# Mutating a nanobody against a nonstructural protein

The target is a nonstructural protein with this sequence: MSLELKVGQVWRAKRPAAAGSFLCPMINDRQIIWIDSFGSEIQYDSPSVAPGRKYPKVTREAFEKWAGREVKSELPPGGEWARWNDQDRSQNK

The starting nanobody, numbered sequentially along its chain, is: QVQLQESGGGLEQPGGSLRLSCATSGVTSEIVIKGWYRQAPGKQRELVATFNRDGNINYADFVEGRFTISRDNAKNTVYLQMNGLRPEDTAVYYCHALTRNYALQSLKDYWGQGTQVTVSS

Here is the predicted structure of the unmutated complex.
Amino acid sequence: MSLELKVGQVWRAKRPAAAGSFLCPMINDRQIIWIDSFGSEIQYDSPSVAPGRKYPKVTREAFEKWAGREVKSELPPGGEWARWNDQDRSQNK
Amino acid sequence: QVQLQESGGGLEQPGGSLRLSCATSGVTSEIVIKGWYRQAPGKQRELVATFNRDGNINYADFVEGRFTISRDNAKNTVYLQMNGLRPEDTAVYYCHALTRNYALQSLKDYWGQGTQVTVSS
Repeated sequence: MSLELKVGQVWRAKRPAAAGSFLCPMINDRQIIWIDSFGSEIQYDSPSVAPGRKYPKVTREAFEKWAGREVKSELPPGGEWARWNDQDRSQNK
Repeated sequence: QVQLQESGGGLEQPGGSLRLSCATSGVTSEIVIKGWYRQAPGKQRELVATFNRDGNINYADFVEGRFTISRDNAKNTVYLQMNGLRPEDTAVYYCHALTRNYALQSLKDYWGQGTQVTVSS
């Protein structure tokens, strides 16, 4: 169950969720911005991180339980988070 | 537009030292990560050292105590002190910045033009 995690990668959840602005929701992917020297903690940015807040830190185990697949190469070429669509949105309605 | 200007590369002997600098200008959004990557001929670009806005630092395994990243926030400048240089450290070293623009929901990577570091064999 060990993933090859590296700073700069963008990971998508096993069960993707929406985040970001109400009018333009994004897929709540996580970009790895730091891994501690022992590889046991992961810090990430995501559309859900508000301006001025510290970036979330989670254990490697928690990150790997959440992470489905690495998606950096699939993001828009202009350098944007992926937009939410009907396939990625919750079907709660 | 964000611009990165590198300096400090050159030719060194094994065991020698170099100090790289990277000044950043044109920043209109938050810098999430800033640091250094390198690329040797025929190889993929790889992380050397980065720090993030929260002050956490990441070094590649091959660095193992030989290089030190530091910053001067007043000058918007990041440094890489390279000690104990080895021939395998020969590469073009690139300054990198990852920015976040909340209005555009951006993940922008910016790269300098690179500075050559050559360590004789």

No structure or effect described here has been measured in an experiment; all are model-based predictions.

## CDR3 at the target's Asp45

Swap arginine 100 to leucine, and the nanobody is predicted to bind far more weakly than the starting design, our first reference. In CDR3, Arg100 forms a salt bridge with the target's Asp45, hydrogen-bonds to the backbone of Ser46 and rests against Trp81. The variant cannot be placed reliably on the target. Leucine has neither charge nor a side-chain donor, so the polar interactions are probably what it lacks.

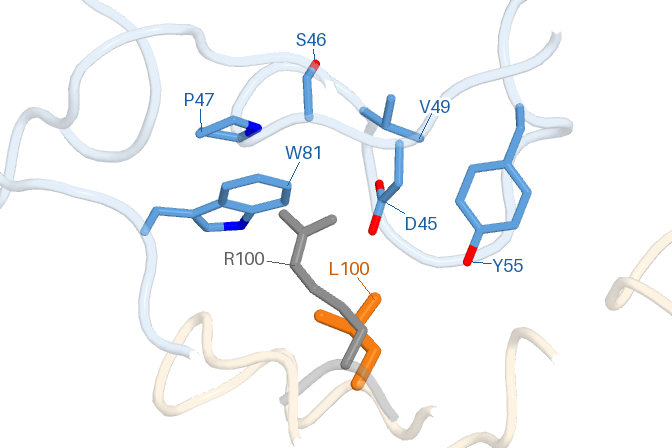
Arginine 100 to leucine near the target's Asp45, Ser46 and Trp81, with the old side chain in gray, the new one in orange and target residues in blue. Throughout, dashed lines are the polar contacts of just the one model drawn; the text counts only contacts that most of the models share.

## CDR2 and CDR1 around the target's Tyr55

The mutation modeled here is aspartate 54 to valine, and it appears to impair binding severely. Asp54, in CDR2, hydrogen-bonds to the target's Gln43 and the backbone of Tyr55 while lying against Lys54 and Tyr55. Valine's side chain cannot hydrogen-bond, which may be why no dependable binding arrangement emerges.

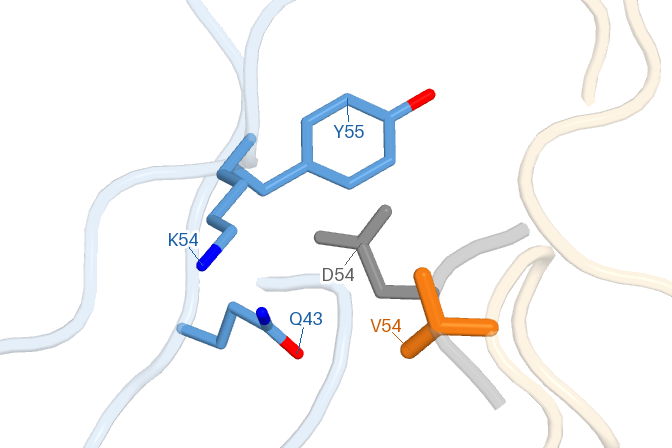
Aspartate 54 to valine beside the target's Gln43, Lys54 and Tyr55.

With valine 32 changed to glycine, the nanobody is predicted to fall far short of the reference. Val32, in CDR1, nestles against the target's Ile33 and Tyr55. The variant's position on the target is uncertain, but removing the side chain presumably leaves a hydrophobic gap and may loosen the loop.

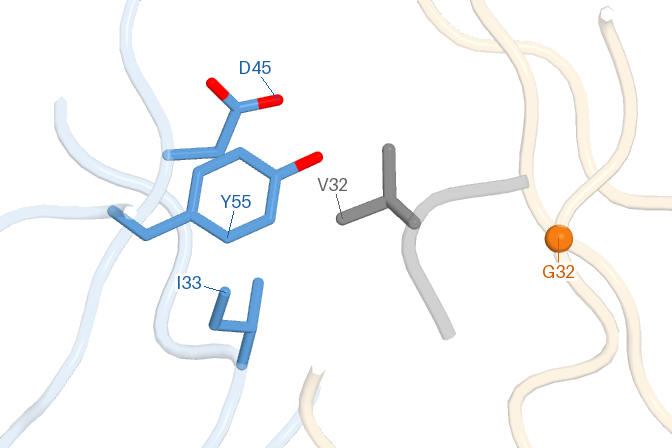
Valine 32 to glycine, overlaid on the reference pose, with the target's Ile33, Asp45 and Tyr55.

## CDR3 at the target's Gln31

Mutating leucine 98 to tyrosine may render the nanobody much less potent at binding than the reference. Leu98, at the base of CDR3, leans on Gln31 in a target strand. The model finds no convincing fit for the variant, perhaps because a large, rigid ring needs more room than this spot offers.

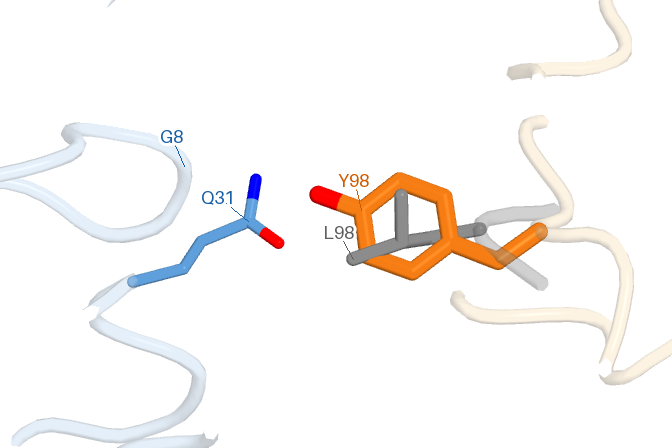
Leucine 98 to tyrosine, overlaid on the reference pose, near the target's Gly8 and Gln31.

## CDR2 and CDR1 along the target's strands

Computationally, the variant changing asparagine 56 to lysine binds comparably to the reference. Asn56, in CDR2, touches the target's Trp34 and hydrogen-bonds to Gln43. Lysine keeps the Trp34 contact, loses the hydrogen bond and brings a positive charge near the target's Lys57. The nanobody's Asp54 also loses touch with the target's Lys54. These apparent costs do not show in the outcome, suggesting that this hydrogen bond is dispensable. Asn56 stays.

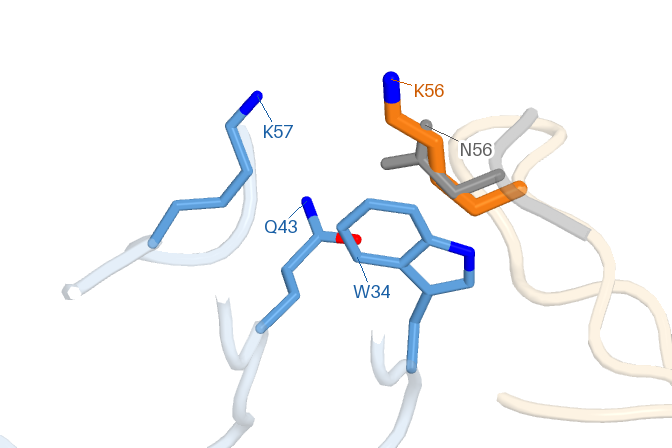
Asparagine 56 to lysine with the target's Trp34, Gln43 and Lys57.

Following mutation of glutamate 30 to tryptophan, the nanobody is expected to bind far less tightly. Glu30, in CDR1, only grazes the target's Tyr55, and the variant has no trustworthy pose. So faint a contact does not explain so large a loss, although the added bulk or the missing negative charge could contribute.

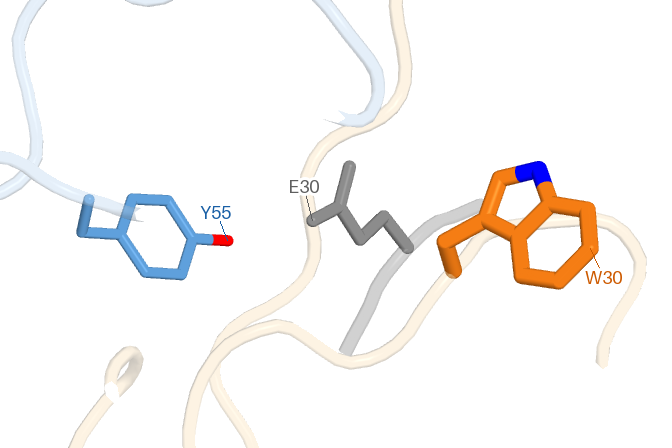
Glutamate 30 to tryptophan, overlaid on the reference pose, beside the target's Tyr55.

Swap the nanobody's isoleucine 33 to leucine, and it ends up a stronger binder in the model. This CDR1 residue sits against the target's own Ile33 both before and after, so its contacts do not explain the gain. Leucine is the same size but branches farther from the backbone, which may suit this hydrophobic surface better. The Leu33 variant becomes the reference.

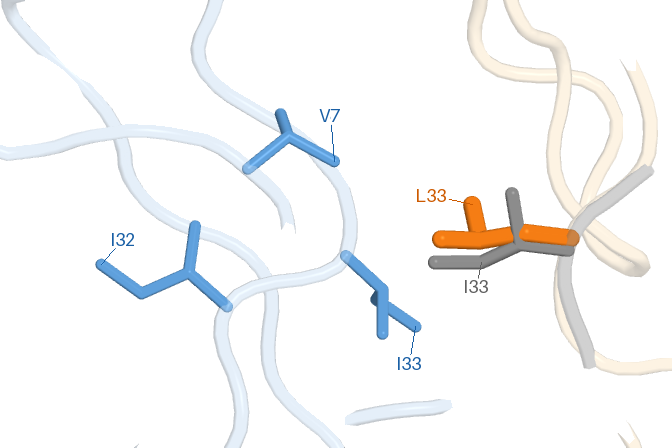
Isoleucine 33 to leucine in the nanobody, facing the target's Val7, Ile32 and Ile33.

Modeled next is leucine 33 to valine, which appears to impair binding. Valine still meets the target's Ile33, but CDR2 loses ground. The nanobody's Asn52 gives up its packing and backbone hydrogen bond with the target's Ile33, and its Asn58 parts from the target's Val7. Valine, like isoleucine, branches close to the backbone, so leucine's shape may help seat the neighboring loop. Leu33 is retained.

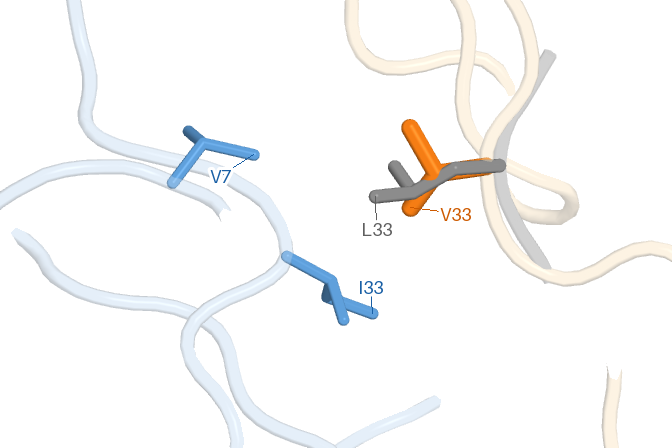
Leucine 33 to valine near the target's Val7 and Ile33.

With asparagine 56 changed to valine, the nanobody is predicted to underperform the reference by a wide margin. Asn56 contacts the target's Trp34 and Gln43, whereas the variant does not settle into a reliable complex. Losing the Gln43 hydrogen bond is an insufficient explanation, since lysine loses it too without penalty. More likely, this position tolerates flexible, polar side chains better than a hydrophobic one branched next to the backbone.

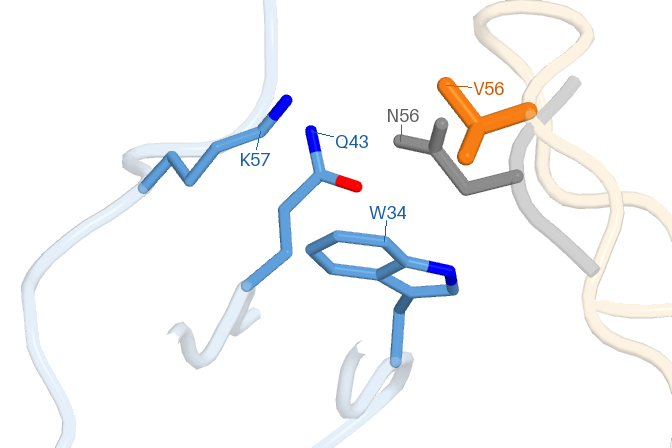
Asparagine 56 to valine among the target's Trp34, Gln43 and Lys57.

Mutating valine 32 to isoleucine may leave the nanobody about as potent at binding as the reference. Isoleucine covers the same target residues, Ile33 and Tyr55. Elsewhere, the nanobody's Tyr102 gains a hydrogen bond to the target's Tyr55 but leaves Ala50, and its Gln105 gains contact with the target's Trp81. The nanobody's Leu47 and Asn52 stop pressing against the target's Val7 and Ile33, respectively. These shifts seem to cancel, and Val32 stays.

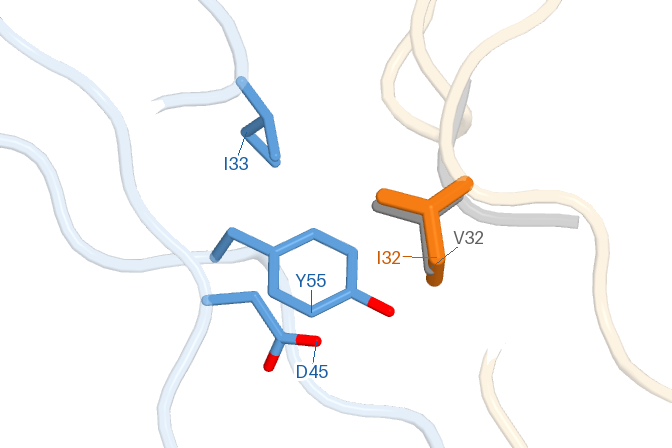
Valine 32 to isoleucine with the target's Ile33, Asp45 and Tyr55.

## CDR2 around the target's Gln43 and Trp34

In the computation, the variant changing aspartate 54 to histidine compares very unfavorably with the reference. Histidine preserves the packing against the target's Lys54 and Tyr55 and the hydrogen bond to the Tyr55 backbone, but loses the bond to Gln43. The nanobody's Arg53 gains a hydrogen bond to the target's Tyr55, while its Asn52 disengages from the target's Ile33. Polarity alone seems insufficient. Aspartate probably suits this site by reaching Gln43 and by placing a negative charge beside a positively charged target loop.

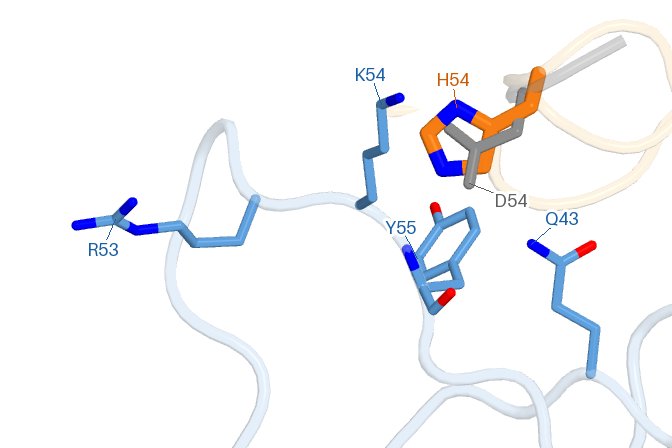
Aspartate 54 to histidine beside the target's Gln43, Arg53, Lys54 and Tyr55.

Following mutation of asparagine 58 to glycine, the nanobody is expected to bind about as tightly as the reference. Asn58, in CDR2, lies against the target's Val7 and Trp34 and hydrogen-bonds to the backbone of Ile35. Glycine merely brushes Trp34. A side chain can thus look well connected yet apparently add little, perhaps because water serves its polar groups equally well. The reference keeps Asn58.

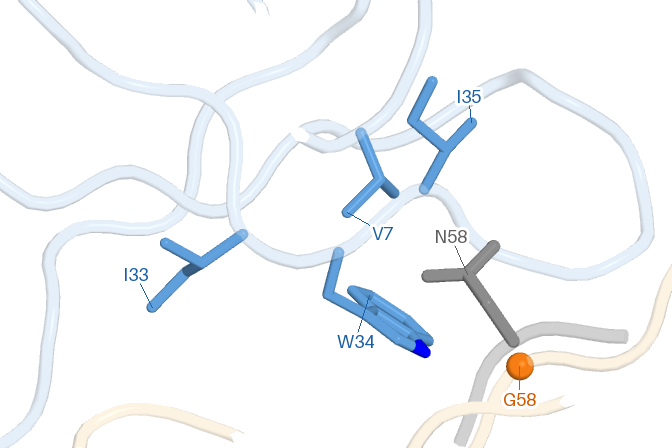
Asparagine 58 to glycine near the target's Val7, Ile33, Trp34 and Ile35.

Swap asparagine 52 to leucine, and the predicted result is a much weaker binder. Asn52, in CDR2, touches the target's Ile33 and hydrogen-bonds to its backbone and to Gln43. Leucine fits against Ile33 and Trp34 but makes no hydrogen bonds. The nanobody's Asp54 also loses its contact with the target's Lys54 and its bond to the Tyr55 backbone, and its Asn58 leaves the target's Val7. This suggests that Asn52 helps hold the rest of CDR2 in place.

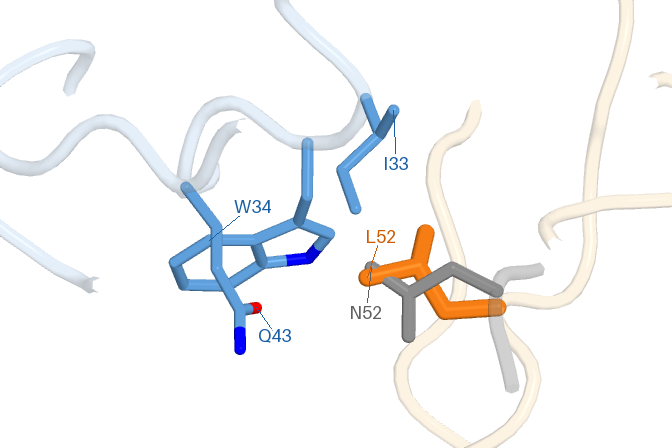
Asparagine 52 to leucine with the target's Ile33, Trp34 and Gln43.

Here the model tests asparagine 52 to arginine, which appears to impair binding greatly. No credible pose is found to replace the one in which Asn52 links the target's Ile33 and Gln43. Arginine can donate hydrogen bonds, but it is long and charged. Together with leucine, it suggests that this position needs a side chain that is both compact and polar.

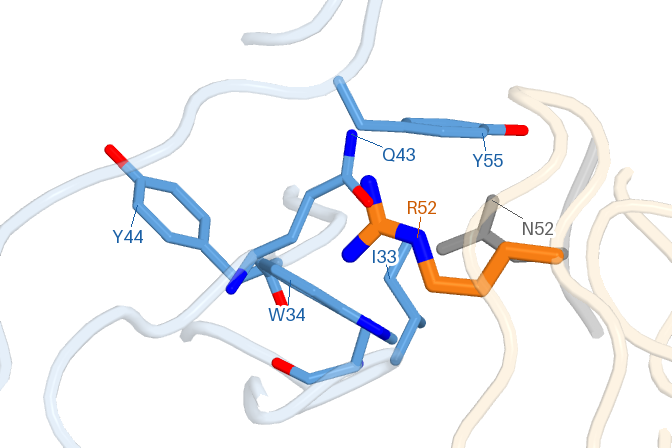
Asparagine 52 to arginine, overlaid on the reference pose, among the target's Ile33, Trp34, Gln43, Tyr44 and Tyr55.

With aspartate 54 changed to leucine, the nanobody is predicted to trail the reference badly, and its placement is unreliable. Leucine roughly resembles aspartate in shape, but its side chain cannot bond to the target's Gln43 or the Tyr55 backbone. Valine, histidine and leucine all lack the carboxylate, making its loss the likeliest common cause.

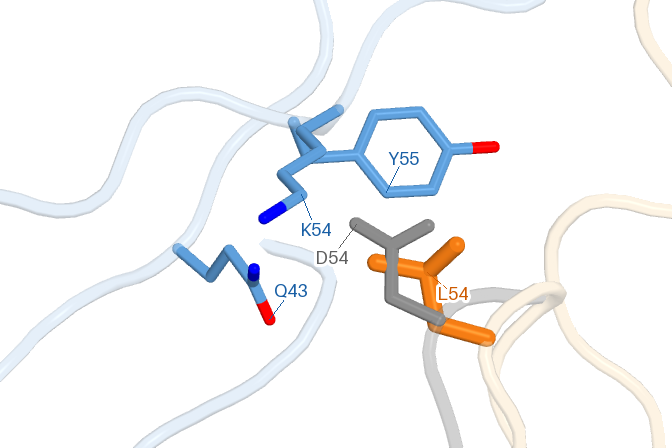
Aspartate 54 to leucine near the target's Gln43, Lys54 and Tyr55.

## CDR3 between the target's Gln31 and Trp81

Mutating leucine 107 to threonine may render the nanobody more potent at binding than the reference. Leu107, in CDR3, rests on the target's Trp81 and forms a backbone-to-backbone hydrogen bond with Gly79. Threonine keeps these interactions and adds a hydrogen bond to the target's Gln31. Its hydroxyl and methyl groups plausibly suit a site bordered by an amide and an aromatic ring. The variant with Leu33 and Thr107 becomes the reference.

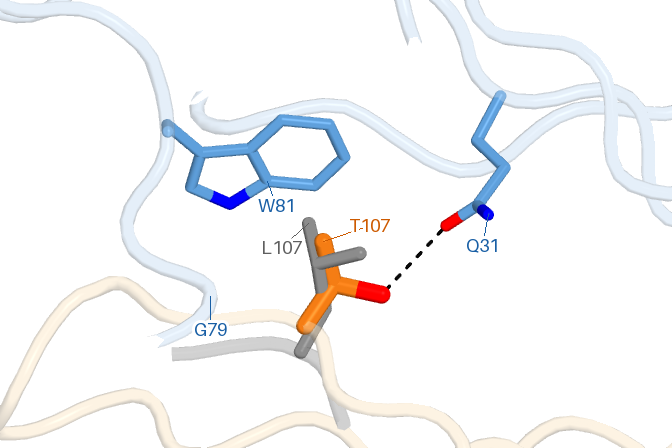
Leucine 107 to threonine with the target's Gln31, Gly79 and Trp81.

Computationally, the variant changing leucine 98 to threonine binds less well than the reference. Leucine packs against the target's Gln31, whereas the shorter threonine hardly reaches it. The nanobody's framework residue Leu47 also loses contact with the target's Val7. Threonine seems too small here and tyrosine too large, so Leu98 stays.

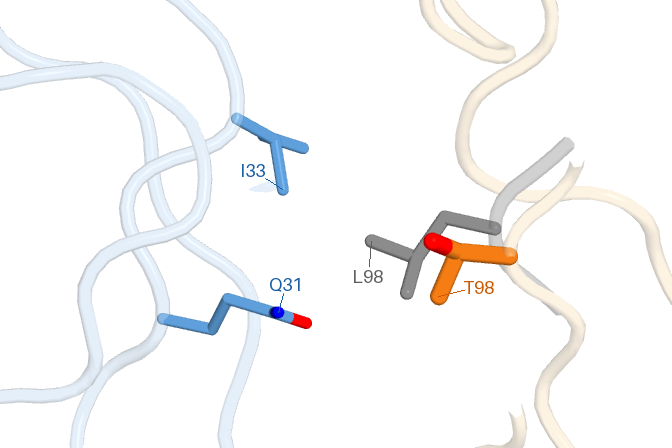
Leucine 98 to threonine near the target's Gln31 and Ile33.

## The assembled interface

The best design overall carries isoleucine 33 to leucine and leucine 107 to threonine. It is predicted to bind far better than the starting nanobody, with a confidently modeled interface.

Its sequence is: QVQLQESGGGLEQPGGSLRLSCATSGVTSEIVLKGWYRQAPGKQRELVATFNRDGNINYADFVEGRFTISRDNAKNTVYLQMNGLRPEDTAVYYCHALTRNYALQSTKDYWGQGTQVTVSS

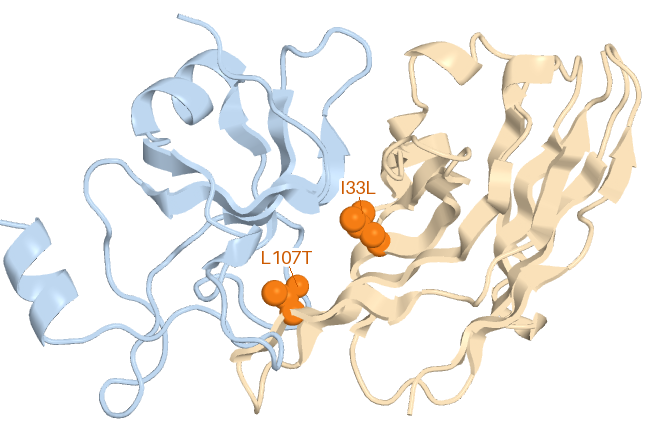
The whole final complex, with the target in pale blue, the nanobody in pale orange and the side chains that differ from the start as orange spheres.

## What the predictions favor against this target

Around the target's Ile33 and Tyr55, the predictions favor well-fitted aliphatic side chains in CDR1: valine or isoleucine at nanobody position 32, and leucine at 33. Around the target's Gln43, they favor short, polar side chains in CDR2, specifically Asn52 and Asp54, which also bond to the target's backbone. Nanobody position 56 accepts asparagine or lysine, and position 58 can lose its side chain at little predicted cost.

In CDR3, the predictions favor Arg100 opposite the target's Asp45, a medium-sized leucine at 98 against the target's Gln31, and threonine at 107 to link the target's Gln31 and Trp81. The modeled interface also includes a salt bridge from the nanobody's Asp109 to the target's Lys72, and contacts from its Tyr102 to the target's Ala50 and Pro51, though no mutation tests their importance.

The predictions argue against aliphatic replacements at nanobody positions 52, 54, 56 and 100, and against larger residues such as tryptophan at 30, arginine at 52, histidine at 54 and tyrosine at 98. They also disfavor shrinking the packing side chains at 32, 33 and 98.